The target is an anti-sigma factor antagonist from Cyanophyceae, with this sequence: MRIEVMQPIGHLDATSTNYFRQQASDVLDRKPDVLLIDLQHLKQMDSSGLGALIFALRTSKAIGCKFALCSISEYVDFLLEVTSMKTLFEVFENRSHFEHSLKQA

The starting binder is a 94-residue minibinder: SEDDEPVWELTEEELLRRRKRLARRHPEEYDDIKKVVVRLARKGYSDLEILKRLKKEFFAKYADSAEKRRVVRRFLQLMIDPGVFLAVLRDGLQ

A model of the two together, with the target as the first chain:
Amino acid sequence: MRIEVMQPIGHLDATSTNYFRQQASDVLDRKPDVLLIDLQHLKQMDSSGLGALIFALRTSKAIGCKFALCSISEYVDFLLEVTSMKTLFEVFENRSHFEHSLKQA
Amino acid sequence: SEDDEPVWELTEEELLRRRKRLARRHPEEYDDIKKVVVRLARKGYSDLEILKRLKKEFFAKYADSAEKRRVVRRFLQLMIDPGVFLAVLRDGLQ
Repeated sequence: MRIEVMQPIGHLDATSTNYFRQQASDVLDRKPDVLLIDLQHLKQMDSSGLGALIFALRTSKAIGCKFALCSISEYVDFLLEVTSMKTLFEVFENRSHFEHSLKQA
Repeated sequence: SEDDEPVWELTEEELLRRRKRLARRHPEEYDDIKKVVVRLARKGYSDLEILKRLKKEFFAKYADSAEKRRVVRRFLQLMIDPGVFLAVLRDGLQ
């Protein structure tokens, strides 16, 4: 099982979403089994950032790669809830909880 | 419908225009939202705290109207953008 982890630092907004999309594309070109986005160091996100996460989700699904998030902030949680996107993402409390879920799979 | 457009596909300028249109179409809901935003801002609540309280208060207030809850949800989606949030606050202070 090949797991790739992306850990954006600082912001995921209009100034950084193109970079994130390119990184996700590069990672997914290696055809991993799982892509985890670890958001523990994300300080800021806007609706453009949600678009980048949706891009990564859709691109992962297209190649049969599992996609998950962990360590979402209260702000990200609210954004997912009000846009009705929360159920589209598999969300773990943190990276350790995600890793434990793999041992039980 | 423009009221169902994903906010992640819109620029801030487009979000501000959507706020104006939504406010024109739903003036009573917008007036209620403005009053709560101003009240909570004066009490020192953060933007996130205000947004969470708006959702809670108006989903309770409009418990018997799915349409009004949908309108409030759309306002909240737009107000996640800081420029839109500020525009709503400014309107309420006038």

The site is mostly helical. One stretch of the target presents D46, S47, L50, G51 and I54. Another sets the acidic E74 and E81 among Y75, F78, L79, V82, T83 and M85. The binder meets them with V7 and W8 from a loop, L48, L51, K52 and K55 from helix 3, and R73, Q77 and I80 from helix 4.

Nothing here has been measured in a laboratory, so every structure and every change in binding is a computed prediction. Each mutant is made from, and compared with, the best design so far, called the template.

In binder helix 4, I80 rests against the target's Y75, L79 and V82, and its backbone hydrogen-bonds to Y75. How would you rate I to P at position 80: does it help, hurt or make no difference? It is predicted to hurt badly. The mutant has no reliable placement on the target. Proline lacks a backbone NH and tends to distort helices, which may disturb both the packing and the hydrogen bond.

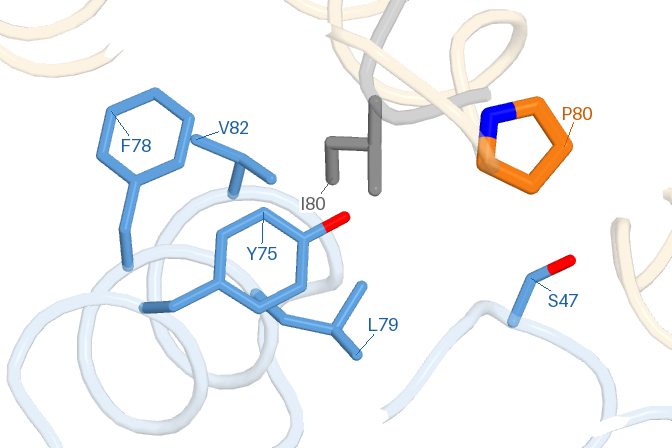
I to P at position 80, overlaid on the template's pose, with the old side chain gray, the new one orange, and target residues including Y75, L79 and V82 blue. Throughout, dashed lines are the polar contacts of just the one model drawn; the text counts only contacts that most of the models share.

The binder's loop residue W8 lies across the target's S47, L50, G51, I54, T83 and M85. Can you work out whether W to M at position 8 gives the target a stronger partner? No, the prediction is a far weaker one, with no convincing bound arrangement. Methionine is hydrophobic too, but its thin, flexible chain probably cannot cover the patch as a broad ring does.

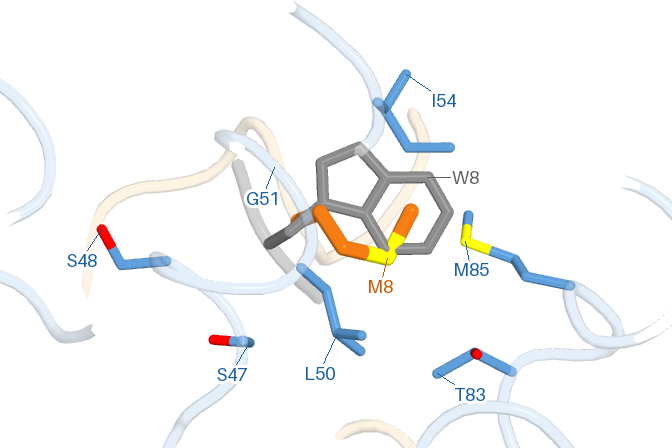
W to M at position 8, with target L50, G51, I54, T83 and M85.

K52, in binder helix 3, forms a salt bridge with the target's E74 and leans on its F78. Relative to the template, does K to W at position 52 make a tighter or a looser binder? Much looser, as modelled. How the mutant would dock is uncertain. Losing the charge pair and having to fit a bulky ring could both contribute.

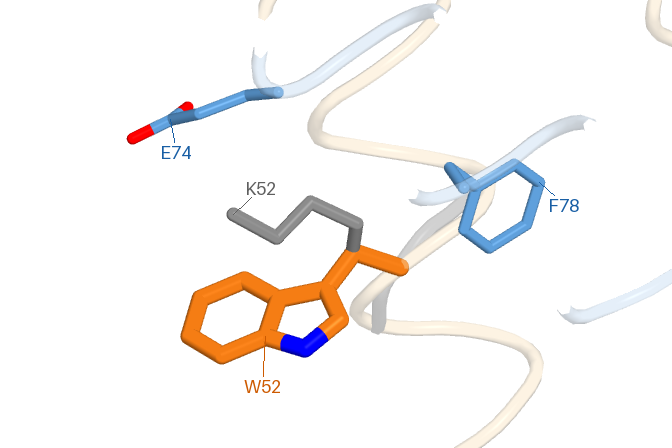
K to W at position 52, overlaid on the template's pose, with target E74 and F78.

One turn along, the binder's K55 touches the target's E81 and pairs with its charge. What is the predicted effect of K to I at position 55 on binding? Negative. No dependable complex emerges. The salt bridge is no longer possible, but the cause may instead be shape, since isoleucine branches close to the backbone.

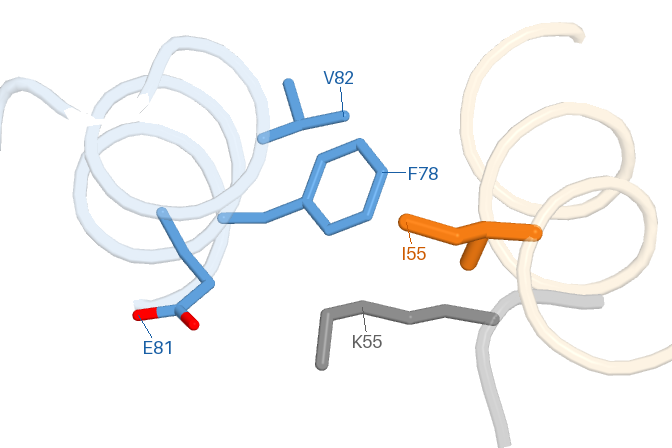
K to I at position 55, with target F78, E81 and V82.

Back in the binder's loop, W8 covers the target patch around L50, G51 and M85. True or false: W to V at position 8 weakens the binder? True, predicted binding becomes far weaker. This mutant also finds no clear seat, presumably because valine is too short to span the patch.

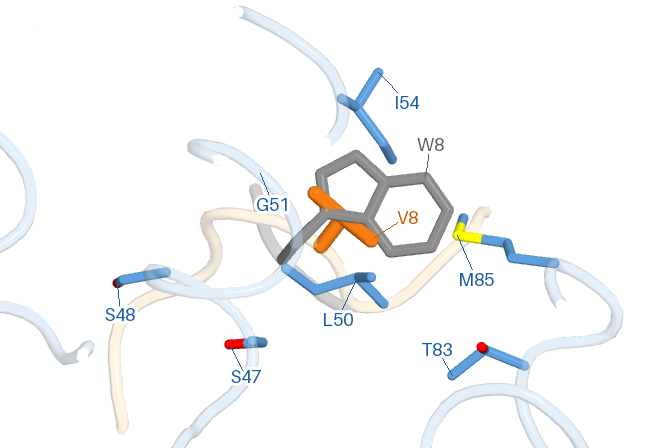
W to V at position 8, with target L50, G51, I54, T83 and M85.

L15, in binder helix 1, only grazes the target's S47. Would you rate L to K at position 15 as helpful, harmful or neutral? Helpful, by prediction, and this mutant becomes the template. K15 hydrogen-bonds to target S47, while the binder's D81 gains hydrogen bonds to that serine's side chain and backbone. A long polar residue seems to suit this spot, perhaps also by helping to position D81.

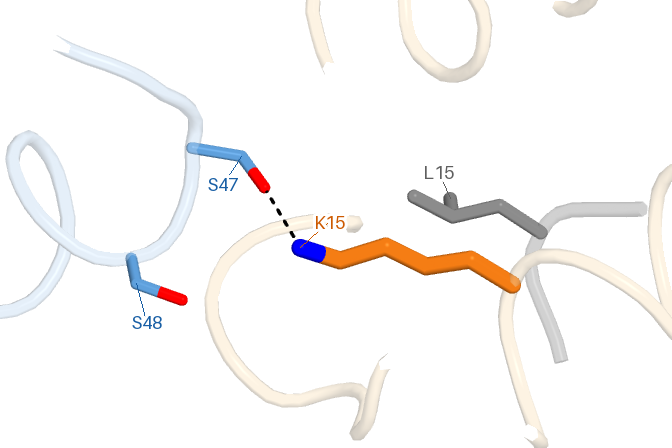
L to K at position 15, with target S47 and S48.

The binder's K52 still pairs with the target's E74 and lies against its F78. Can you tell whether K to Y at position 52 offers the target a stronger partner? No, a weaker one is expected. The tyrosine contacts target Y75 and F78 but forfeits the salt bridge. Elsewhere, binder R73 gains a salt bridge to target E81, while binder W8 slips off target L50 and T83. Both aromatic replacements fare worse than lysine, which suggests that the charge matters here.

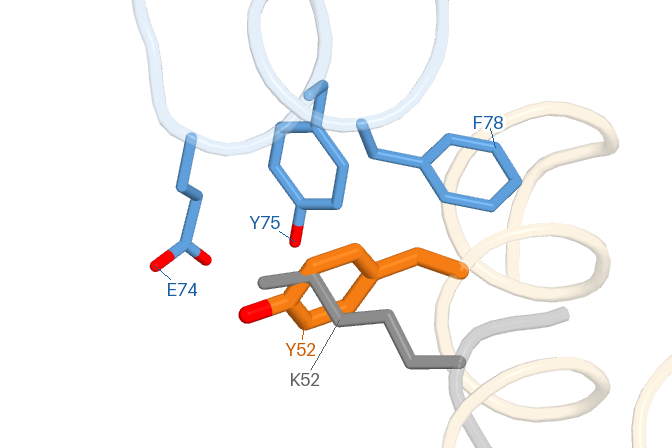
K to Y at position 52, with target E74, Y75 and F78.

Q77, in binder helix 4, hydrogen-bonds to the backbone of the target's V82 and nestles against V82 and T83. Compared with the template, is the mutant with Q to F at position 77 tighter or looser? Far looser, in the prediction. The ring reaches target S47, L50 and T83 but cannot supply the hydrogen bond. Binder V7 and W8 lose touch with target S47 and T83 respectively, so the ring may also be crowding the loop.

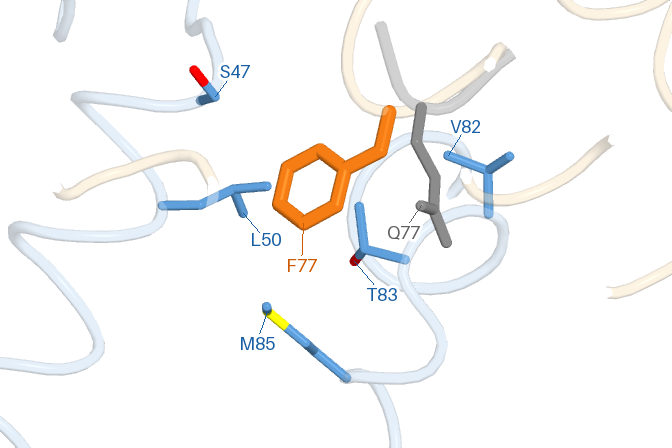
Q to F at position 77, with target S47, L50, V82 and T83.

Next door, the binder's L76 just brushes the target's V82. What verdict describes the computed effect of L to F at position 76 on binding? Negative. Phenylalanine makes the same marginal contact, so the interface contacts do not explain the decline.

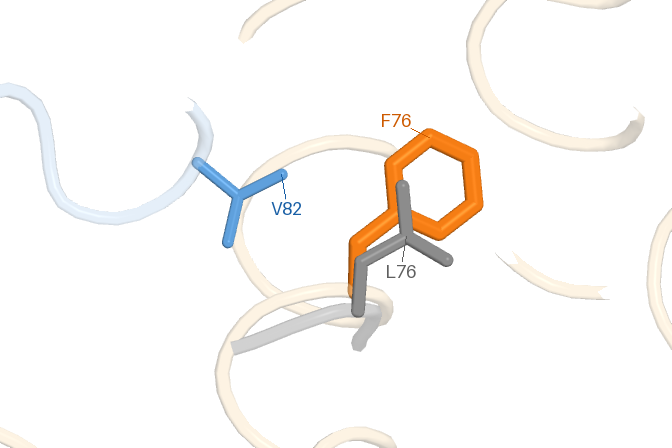
L to F at position 76, with target V82.

In the current template, binder K55 touches the target's F78, E81 and V82 and forms a salt bridge with E81. True or false: K to L at position 55 makes a weaker binder? False; predicted binding hardly shifts, and the template keeps its lysine. Leucine retains only the contact with target F78, so the salt bridge appears dispensable. Leucine suits a helix better than isoleucine does, which may explain their different results, although they were tried on different templates.

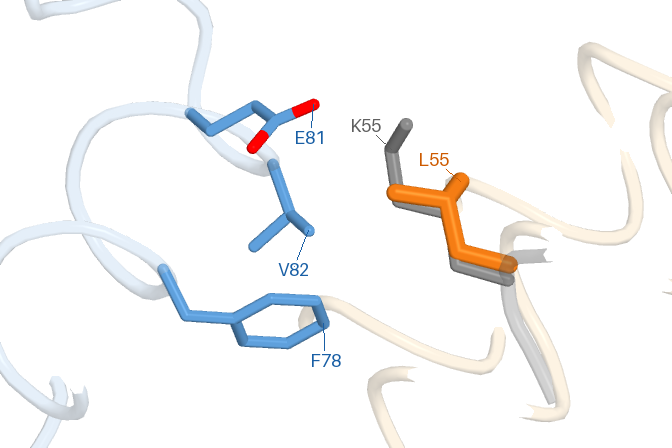
K to L at position 55, with target F78, E81 and V82.

D47, in binder helix 3, has no lasting contact with the target. Does D to K at position 47 help, hurt or leave things level? It is predicted to help, and the mutation joins K15 in the template. The lysine lies against the target's Y75 and hydrogen-bonds to it, and binder I80 picks up a contact with target D46. The longer reach probably matters, and reversing the charge may also suit a helix that faces acidic residues.

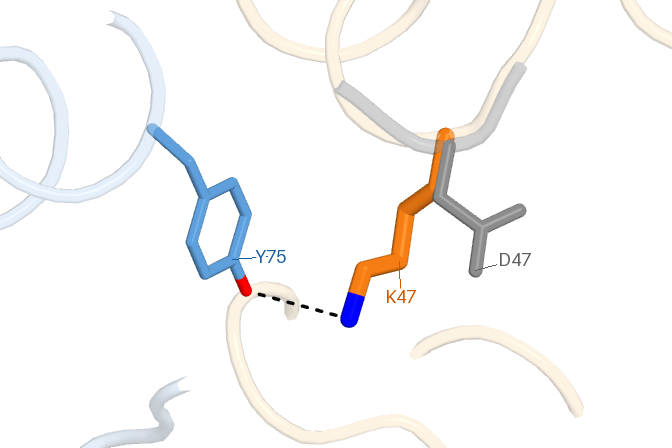
D to K at position 47, with target Y75.

Binder Q77 still holds the backbone of the target's V82 and touches V82 and T83. Could you judge whether Q to S at position 77 hands the target a stronger partner? No, a much weaker one, as computed. Serine scarcely reaches either residue, the hydrogen bond disappears, and binder I80 loses its contact with target D46. Taken with the phenylalanine result, this suggests that the position needs both length and a polar tip.

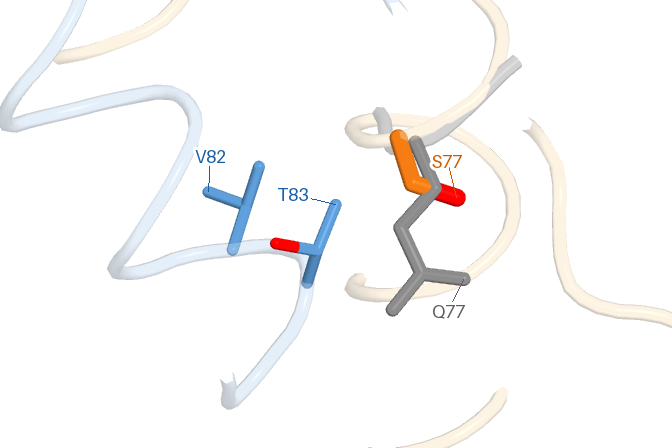
Q to S at position 77, with target V82 and T83.

The binder's W8 now sits on the target's L50, G51, I54, T83 and M85. Set beside the template, does W to E at position 8 give tighter or looser binding? Far looser binding is predicted, and the complex has no well-defined geometry. Glutamate removes the ring and brings a charge to a largely nonpolar patch, where shedding its water is likely to be costly.

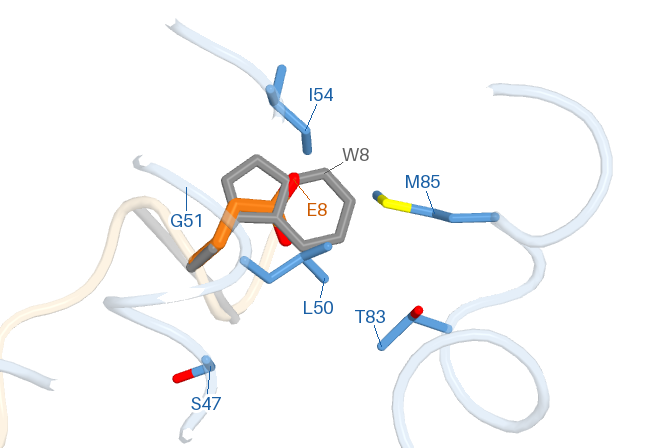
W to E at position 8, with target L50, G51, I54, T83 and M85.

In binder helix 1, K15 donates a hydrogen bond to the target's S47. What effect on binding would you expect from K to F at position 15? The modelled effect is strongly negative. The ring touches target S47 without bonding to it, and binder V7 and W8 lose contact with target S47 and T83 respectively. Binder D81 no longer sits close to the like-charged target D46, but any relief is evidently too small. Lysine outperforms both leucine and phenylalanine, pointing to the value of its amine.

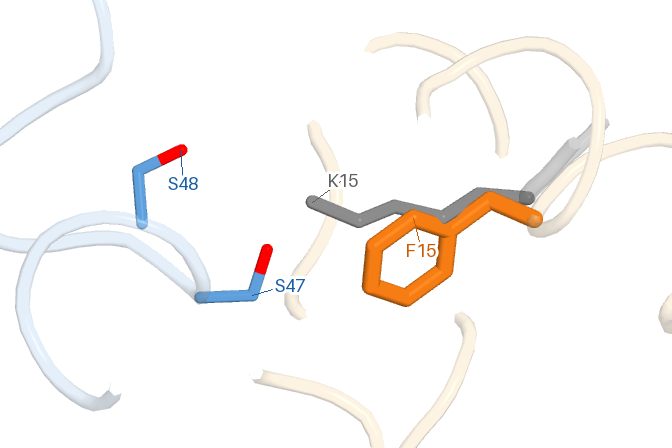
K to F at position 15, with target S47 and S48.

On helix 3, binder K55 still meets the target's F78, E81 and V82, with a salt bridge to E81. True or false: K to Y at position 55 weakens binding? False; predicted affinity stays about level, and the template is unchanged. Tyrosine touches the same residues and hydrogen-bonds to target E81, while binder W8 loses target I54 and binder L48 loses target E74. As with leucine, covering target F78 may be enough.

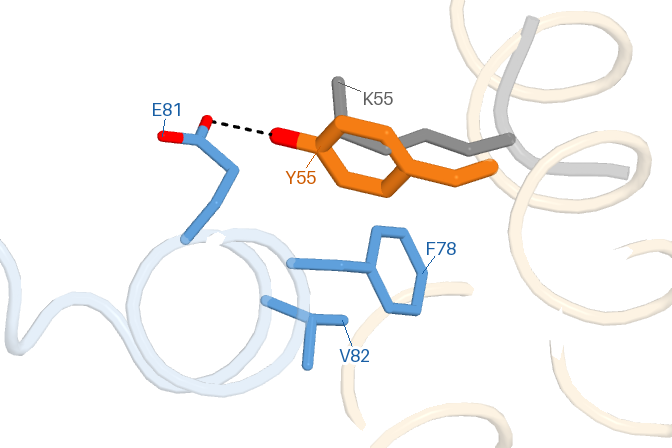
K to Y at position 55, with target F78, E81 and V82.

Binder I80 now fits against the target's D46, L79 and V82, with its backbone bonded to target Y75. Would you say that I to K at position 80 gives the target a stronger partner? No, a far weaker one is predicted. No trustworthy docking remains. Although target D46 offers an opposite charge, the nonpolar L79 and V82 probably make poor neighbours for lysine's charged tip.

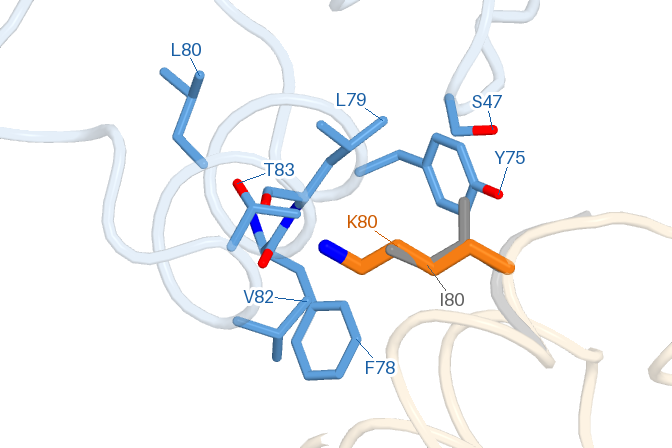
I to K at position 80, overlaid on the template's pose, with target Y75, L79 and V82.

L48, in binder helix 3, lies against the target's E74, Y75 and F78. Relative to the template, does L to F at position 48 make a tighter or a looser binder? Tighter, by prediction, and this mutant becomes the template. Phenylalanine touches the same residues, while binder W8 loses its contact with target I54. The contacts alone do not explain the gain, but a larger, flat ring may fit better against the target's two aromatic side chains.

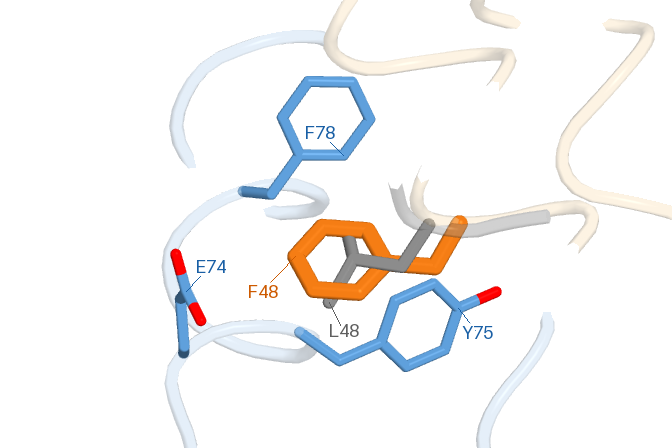
L to F at position 48, with target E74, Y75 and F78.

The binder's loop residue E9 makes only glancing contact with the target's R58. What is the expected effect of E to D at position 9 on binding? Neutral, and the template keeps E9. The shorter aspartate has no persistent target contact, suggesting that the original one contributes little.

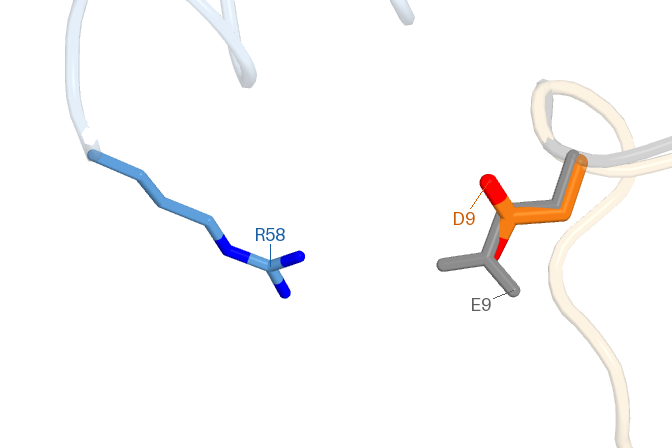
E to D at position 9, with target R58.

The binder's F48 rests on the target's E74, Y75 and F78. True or false: F to S at position 48 makes the binder weaker? True, it is predicted to weaken. Serine keeps only the contact with target Y75. With phenylalanine ahead of both leucine and serine, this spot appears to reward a broad nonpolar surface.

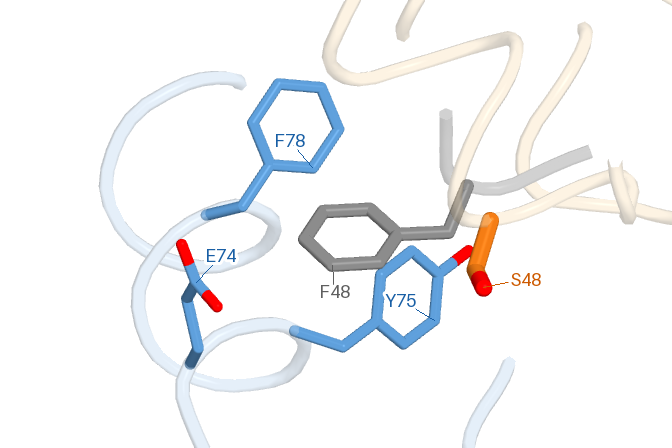
F to S at position 48, with target E74, Y75 and F78.

The best design overall carries L to K at position 15, D to K at position 47 and L to F at position 48. It is predicted to bind far better than the starting design, and its interface is modelled with confidence.

Its sequence is: SEDDEPVWELTEEEKLRRRKRLARRHPEEYDDIKKVVVRLARKGYSKFEILKRLKKEFFAKYADSAEKRRVVRRFLQLMIDPGVFLAVLRDGLQ

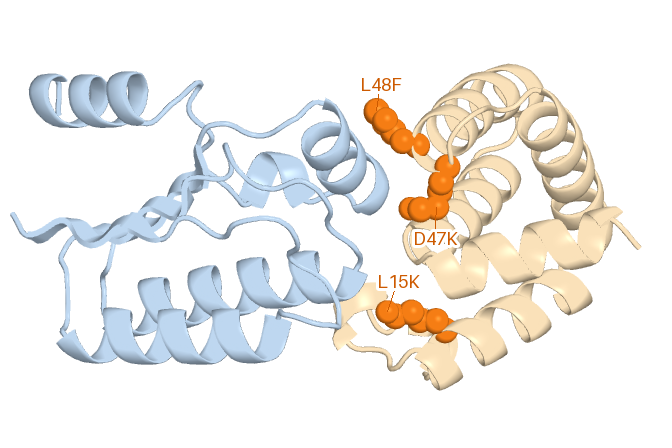
The final complex, with the target pale blue, the binder pale orange, and the changed side chains K15, K47 and F48 as orange spheres.

What, then, does this target want from a binder? The predictions favor hydrophobic side chains of the proper shape at three binder positions: tryptophan at 8 over the target's L50, G51, T83 and M85, isoleucine at 80 against its L79, and phenylalanine at 48 beside its Y75 and F78. Around these they favor long polar side chains that reach a specific partner: glutamine at 77 for the target's V82 backbone, and lysines at 15, 47 and 52 for its S47, Y75 and E74 respectively. Binder V7, L51, R73 and D81 also make contacts, though no mutant tests them directly.

There is some freedom at binder position 55, where leucine or tyrosine does about as well as lysine, and at 9, where either acidic residue serves. The predictions argue against shrinking W8 or F48, placing a charge at 8 or 80, and putting proline at 80 or isoleucine at 55. They also disfavor serine at 77 and the aromatic replacements tried at 15, 52, 76 and 77. Added bulk appears to pay where it meets the target's aromatic rings without costing a hydrogen bond or salt bridge.